The starting design was a 69-residue minibinder modelled against a GspE N-terminal domain-containing protein of the type II secretion system, from an unclassified Candidatus Omnitrophota bacterium. Every structure and binding effect described here was computed, and none was measured.

Target: MVTANNSTSAERPRLGEILIQRKLLSTEQLDKALKIQKEKDELLGQILLGLKFVEERDIVVALILQCGIPYISITKYTIDPKIVQLVPEALAKKFHLIPIDRIAEILNVVMVDPFDEKTRKELERATKCKIMPFIATLTEIDTAIAKWYKKDRK

Starting binder: MKKKLTESQKILLAALKKQYLALKEAEENGNSLEPPGVTPEEVKKAIKELLDKYDDEEYKKEFKETFGV

A model of the two together, with the target as the first chain:
């Protein structure tokens, strides 16, 4: 019989593969998280963090080192409100992402999981832009969402 | 005179440059990065458009040295 990975590799999300390759996550842990994901419609990274199988830094470092996806210190970034408005708050909260700038037809978006295909499709549909992903921690992103989507404008 | 880059725009420019260099290195090795966000040409265009709106001679010099233009 071929390796156990043969039967699960067709459905394994890239984030999970990267974390396993870097020995930050076991196959058993990933399978458990994927089962929960089918029930909750949440991002894999969010589920893994909630289960405490990985830390926020593990995800960021793995994506930088393995995929070359740039980290942005979003707490130091002043986002133009017109850019924030390009992505509905509900979408930002659901997928844990926030747009930071638009340059031509490219929307620069900071997100927890740049490999989630549903997220990319929803963003492209909503904004009509090509998405250039950047990463930050879940905590940084959710804090930025709370800050920049504030409706209290006096 | 054009405006100077803000601190936020300097952060984005640095990230875009890193993305461009990573995409070019992968291309030279016959690979593509995942996730595929944009092409190196699209990243270069975004950098150029950002720099063209703002007058920052140090960053423009670095752009020329990086891209060979």
């Amino acid at each position: 019989m071929v390796t156990a990975n043969n039967s699960t590799s067709a459905e394994r999300p890239r984030l999970g593969e990267i974390l396993i390759q870097r020995k930050l996550l076991s196959t058993e842990q990933l399978d458990k998280a994927l089962k929960i994901q089918k029930e909750k419609d949440e991002l894999l990274g969010q589920i893994l963090l909630g289960l405490k199988f990985v830390e926020e830094r593990d995800i960021v470092v793995a994506l930088i080192l393995q995929c070359g996806i740039p980290y942005i210190s979003i707490t130091k970034y002043t986002i133009d409100p017109k850019i924030v408005q390009l992505v509905p708050e509900a979408l930002a909260k659901k997928f844990h992402l926030i747009p930071i700038d638009r340059i031509a037809e490219i929307l620069n978006v900071v997100m927890v999981d740049p490999f989630d295909e549903k997220t990319r499709k929803e963003l492209e549909r909503a904004t009509k832009c090509k998405i250039m992903p950047f990463i930050a921690t879940l905590t940084e992103i959710d804090t930025a969402i709370a800050k920049w989507y504030k409706k209290d404008r006096k | 005179m054009k405006k100077k880059l803000t601190e936020s725009q300097k952060i984005l420019l640095a990230a875009l440059k890193k993305q461009y260099l990573a995409l070019k290195e992968a291309e030279e090795n016959g690979n593509s990065l995942e996730p595929p966000g944009v092409t190196p040409e699209e990243v270069k265009k975004a950098i150029k458009e950002l720099l063209d709106k703002y007058d920052d001679e140090e960053y423009k010099k670095e752009f020329k040295e990086t891209f060979g233009v």

The binder sat on the target with two helices and the loop between them. In helix 1, S8 and I11 lay against target Y77, while L12, A15 and L16 gathered around target F134. In the loop, E34 formed a salt bridge with target R14, and P35 rested on target I69, P114 and F115. Helix 2 paired E42 with target K130 and placed A46 against target I103. This design was the first baseline, and each mutant was made from the baseline current at the time.

The first mutant combined L16F, E34P and G37D in the binder, and the modelled interface deteriorated. F16 reached target I103 and N108 in addition to M132 and F134, but P34 gave up the salt bridge to target R14. D37 paired with target R120 while sitting near the like charge of E124. The cost could not be assigned to any one mutation.

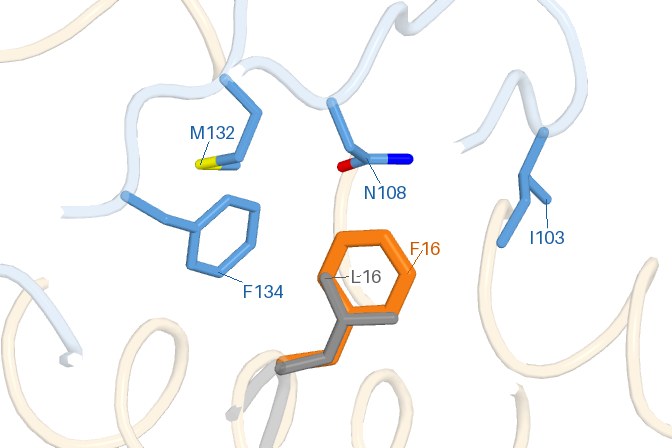
L16F beside target I103, N108, M132 and F134, with the old side chain in gray, the new one in orange and target residues in blue. Throughout, dashed lines are the polar contacts of just the one model drawn; the text goes by what most predictions agree on, which may be fewer bonds.

L12Y was predicted to destabilize the complex severely, and no reliable binding pose emerged. The leucine had fitted among target Y77, D101, N108 and F134, a site that probably could not accommodate a larger ring with a polar hydroxyl.

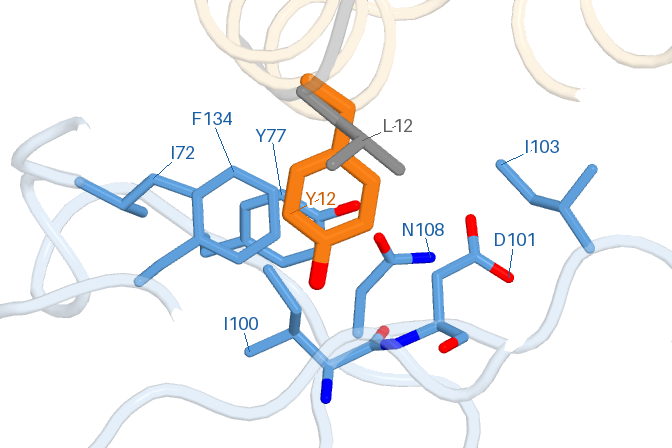
L12Y laid onto the earlier pose, among target Y77, D101, N108 and F134.

A15F, a turn further along helix 1, was expected to hurt. The ring touched the same target residues as alanine had (P70, I72 and F134), while binder V43 lost target M132. Extra bulk without new partners suggested that a methyl group already suited the space.

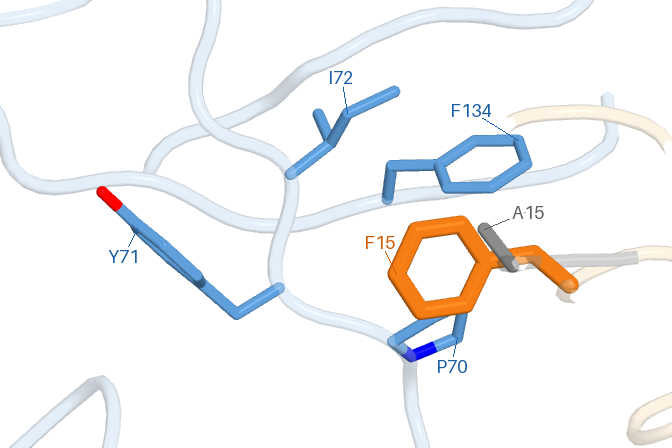
A15F with target P70, Y71, I72 and F134.

Together, L12Q, Q19D and E49R were predicted to be strongly destabilizing, leaving the binder's placement uncertain. Q19 had rested on target P70, and E49 had only grazed target I103 and A104. Putting an amide in place of the well-packed L12 was a plausible cause, though it was not tested alone.

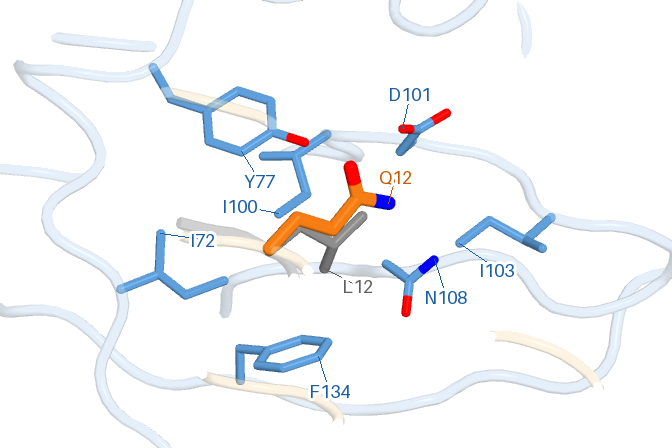
L12Q laid onto the earlier pose, near target Y77, D101, N108 and F134.

With V38E in the loop, the modelled interface deteriorated. Valine had packed against target K130 and M132; glutamate kept M132, reached P133 and formed a salt bridge with R120. Binder P35 and V43 meanwhile lost target I69 and M132, respectively, so the new ion pair may not have repaid the disturbed nonpolar packing.

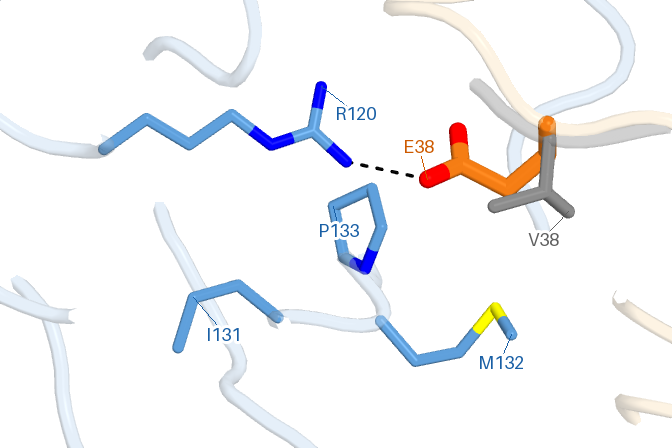
V38E near target R120, M132 and P133, with the old binder laid onto the new pose.

L16K was expected to hurt badly, and the binder could no longer be placed with confidence. Leucine had covered target M132 and F134, and a charged amine would probably be costly to bury against those hydrophobic side chains.

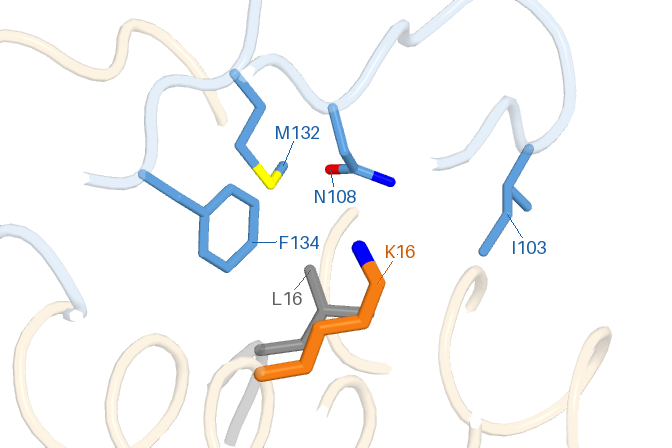
L16K with target I103, N108, M132 and F134.

Q19R was predicted to stabilize the complex. The arginine kept glutamine's packing on target P70 and added hydrogen bonds to the backbone of target C67 and G68, while binder A22 came against G68. Its length and multiple donors likely let it reach carbonyls that glutamine had not engaged. This mutant became the baseline.

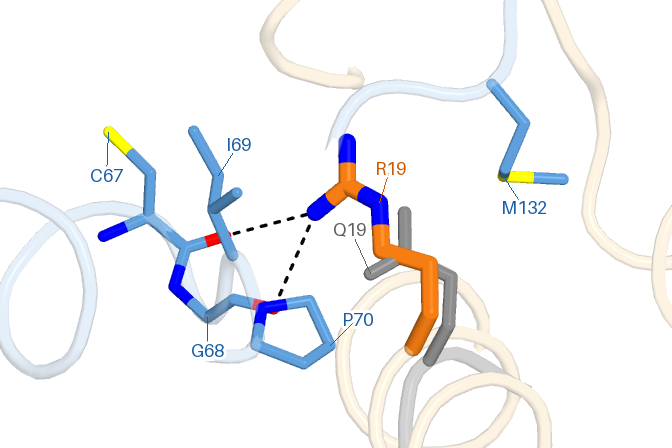
Q19R with target C67, G68, I69, P70 and M132.

G37K made the modelled interface deteriorate sharply. Glycine had only brushed target K130, and lysine made little contact with either K130 or R120; binder A22 and P35 lost target G68 and P133, respectively. Charge repulsion was possible, but aspartate here had also been part of an unfavorable mutant, so the loop may simply need glycine's backbone freedom.

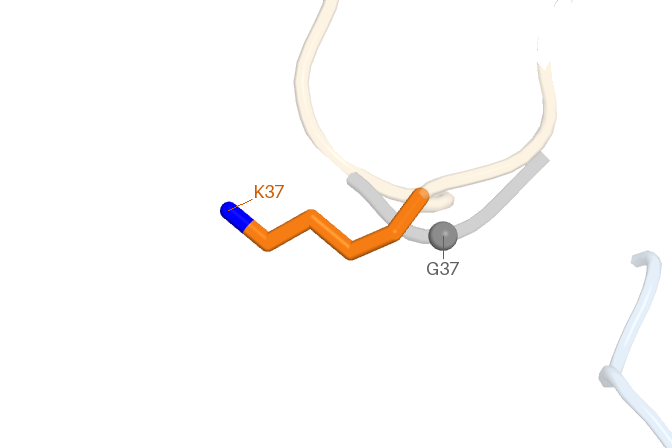
G37K, with no target residue close enough to be drawn.

The combination of S8L, E34M and E42H was expected to hurt. L8 added packing on target I100 but could not keep serine's hydrogen bond to the target T78 backbone. M34 and H42 gave up the salt bridges to target R14 and K130. Three polar interactions were lost at once, and their separate costs remained unknown.

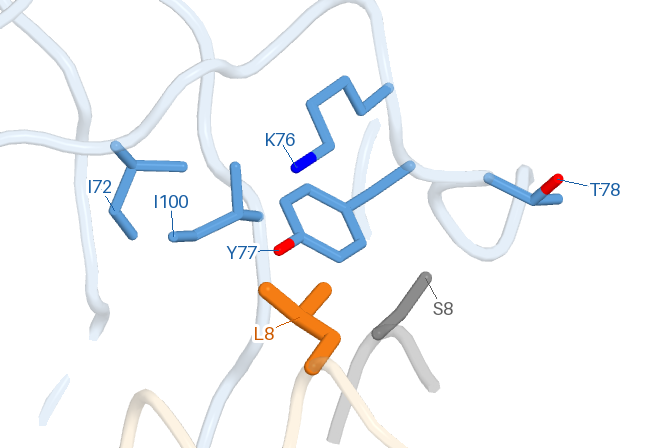
S8L with target I72, K76, Y77, T78 and I100.

A large destabilization was predicted for S8K with R19Q and I47L. K8 still bonded to the target T78 backbone, and position 47 had no steady contact before or after. Q19, however, lost the bonds to target C67 and G68, and binder I11 and A15 shed contacts with target K76, Y77 and I72. Helix 1 thus appeared loosened at both ends.

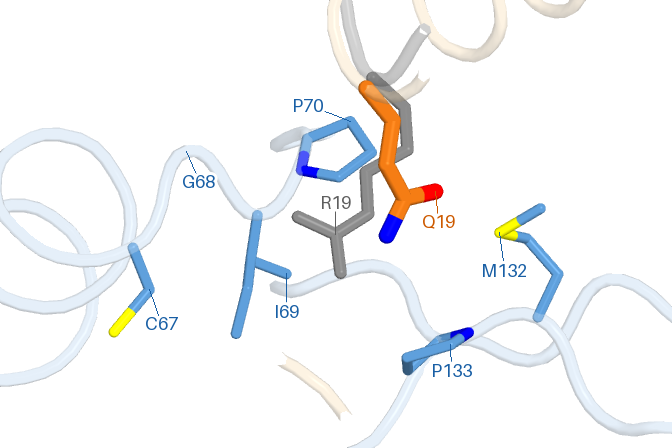
R19Q with target C67, G68, P70 and M132.

A46Q in helix 2 left the modelled interface about as favorable as before. Glutamine kept alanine's contact with target I103, added I106 and hydrogen-bonded to N108. Binder A22 and P35 lost target G68 and P133, respectively, perhaps cancelling the gain. The baseline stayed unchanged.

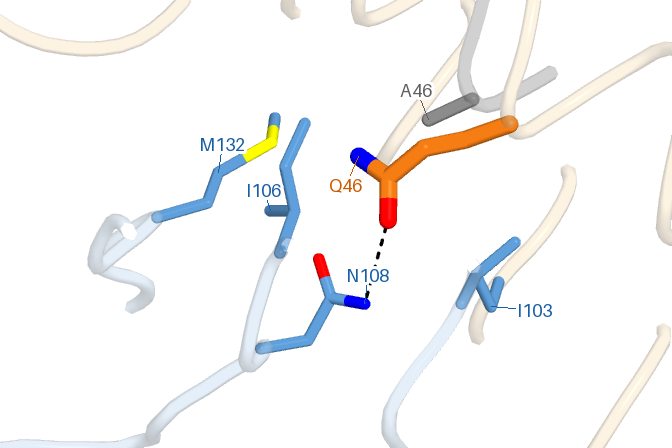
A46Q with target I103, I106, N108 and M132.

S8T, P36V and L50Y were together expected to hurt considerably. The pose shifted: T8 lacked the hydrogen bond to target T78, and binder I11 and L12 both left target Y77. V36 made little contact, like the proline before it. Y50 gained a hydrogen bond to target D101, which apparently did not offset the displaced helix 1.

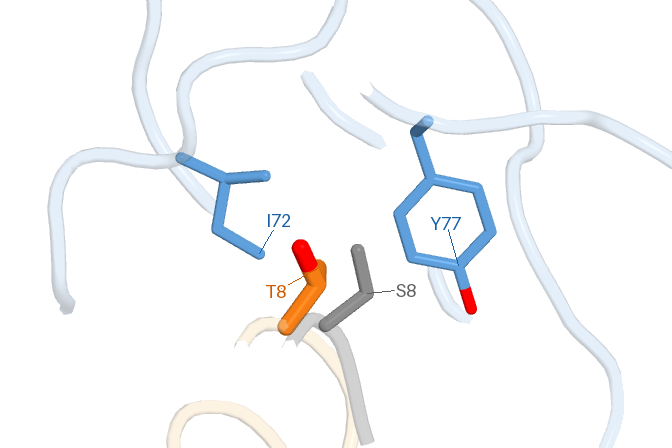
S8T near target I72 and Y77, with the old binder laid onto the new pose.

With I11Q, E34P and A46Q, the modelled interface improved. Position 11 moved from target K76 and Y77 to I72 and S73, where its amide bonded to the S73 backbone. P34 traded the target R14 salt bridge for packing on C67 while keeping F115, and the binder's G37 backbone bonded to target K130. Q46 again reached target I106 and N108. Because A46Q alone had been neutral, the gain probably involved one or both of the other mutations. All three joined R19 in the new baseline.

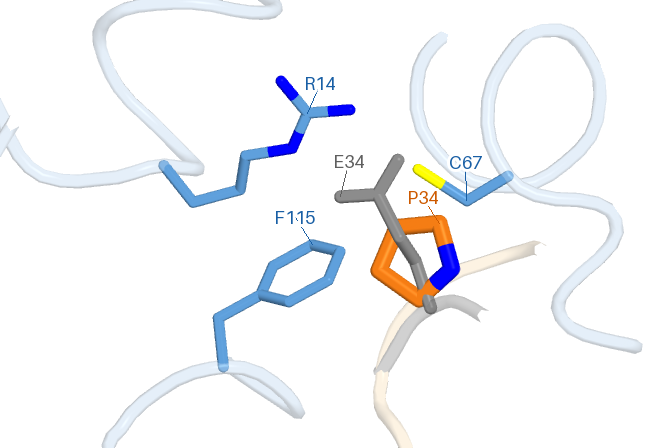
E34P with target R14, C67 and F115.

P36N was predicted to destabilize the complex. The proline had no steady target contact, and asparagine only skimmed target R120 and I131 through P133. Yet binder R19 lost both backbone hydrogen bonds and P35 lost target I69, suggesting that P36 worked indirectly by shaping the loop.

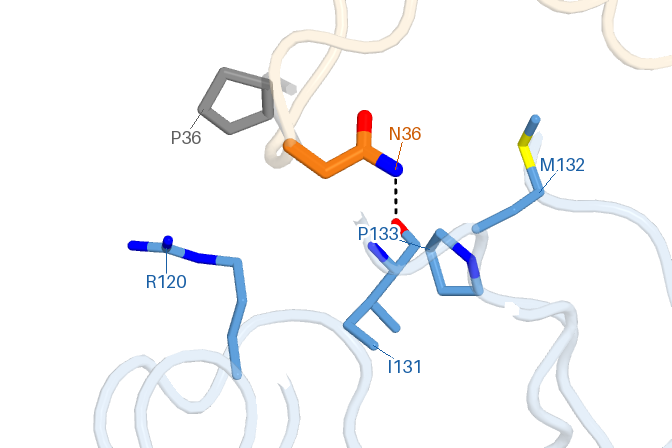
P36N near target R120, I131, M132 and P133.

The modelled interface deteriorated under R19Q, A22R and Q46E. E46 kept glutamine's contacts, and R22 bonded to the backbone of target L65. Q19 lost the bonds to target C67 and G68, and binder L33 and P34 also left C67. An arginine one turn along seemed not to substitute for R19, although the glutamate's charge could also have contributed.

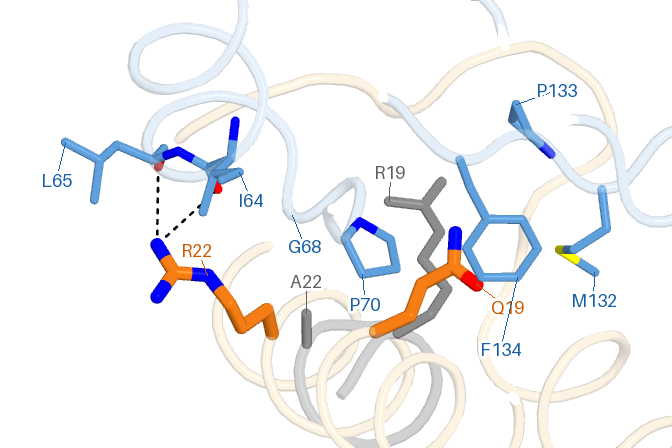
R19Q and A22R with target L65, G68, P70 and M132.

A15I, L16I and P35V, taken together, were expected to hurt substantially. I15 and V35 kept their predecessors' partners, but I16 lost target M132, and binder R19 lost its bond to target C67. All three new side chains branch close to the backbone, which may have fitted poorly even though the surface stayed hydrophobic.

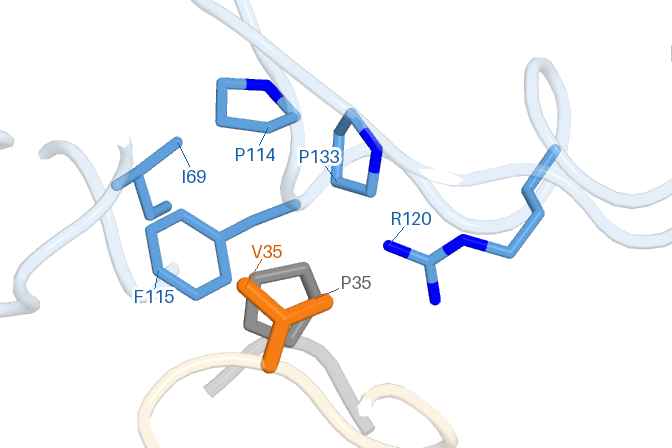
P35V with target I69, P114, F115 and P133.

For P35G, the prediction was a less stable complex. Proline had packed on target I69, F115 and P133, whereas glycine scarcely reached F115, and binder Q46 lost its bond to target N108. Removing the ring probably cost both nonpolar contact and loop rigidity.

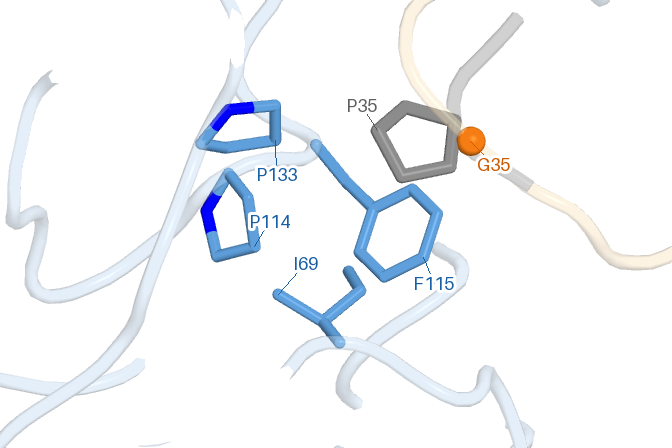
P35G with target I69, P114, F115 and P133.

The best design was therefore the baseline carrying I11Q, Q19R, E34P and A46Q. Its modelled interface was greatly improved over the start, and was predicted with confidence.

Final binder: MKKKLTESQKQLLAALKKRYLALKEAEENGNSLPPPGVTPEEVKKQIKELLDKYDDEEYKKEFKETFGV

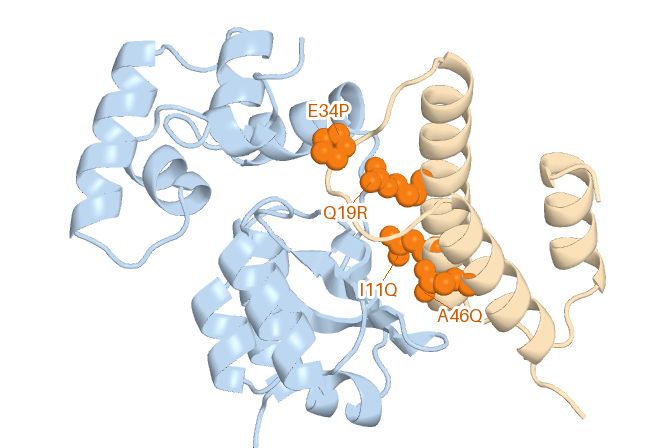
The final complex, with the target in pale blue, the binder in pale orange and side chains that differ from the start as orange spheres.

Overall, the predictions favored a closely fitted hydrophobic core over target P70, I72, M132 and F134, supplied by leucines at binder positions 12 and 16 and a small alanine at 15. Around it, they favored hydrogen bonds to the target backbone. Arginine at 19, reaching target C67 and G68, was the only mutation to improve the model on its own. Serine at 8 and glutamine at 11 bonded to target T78 and S73, with less direct evidence of benefit.

In the binder loop, the predictions favored P35 against target I69 and F115, P36 and G37 probably for shape, and a nonpolar V38 against target M132. P34 was supported only in combination. In helix 2, E42 kept its salt bridge to target K130, and position 46 accepted alanine or glutamine beside target I103. The changes to avoid, by these models, were aromatic bulk at binder positions 12 and 15, charge at 16, 37 or 38, and loss of R19 or the prolines at 35 and 36. A new salt bridge or hydrogen bond was seldom enough when existing packing was disturbed.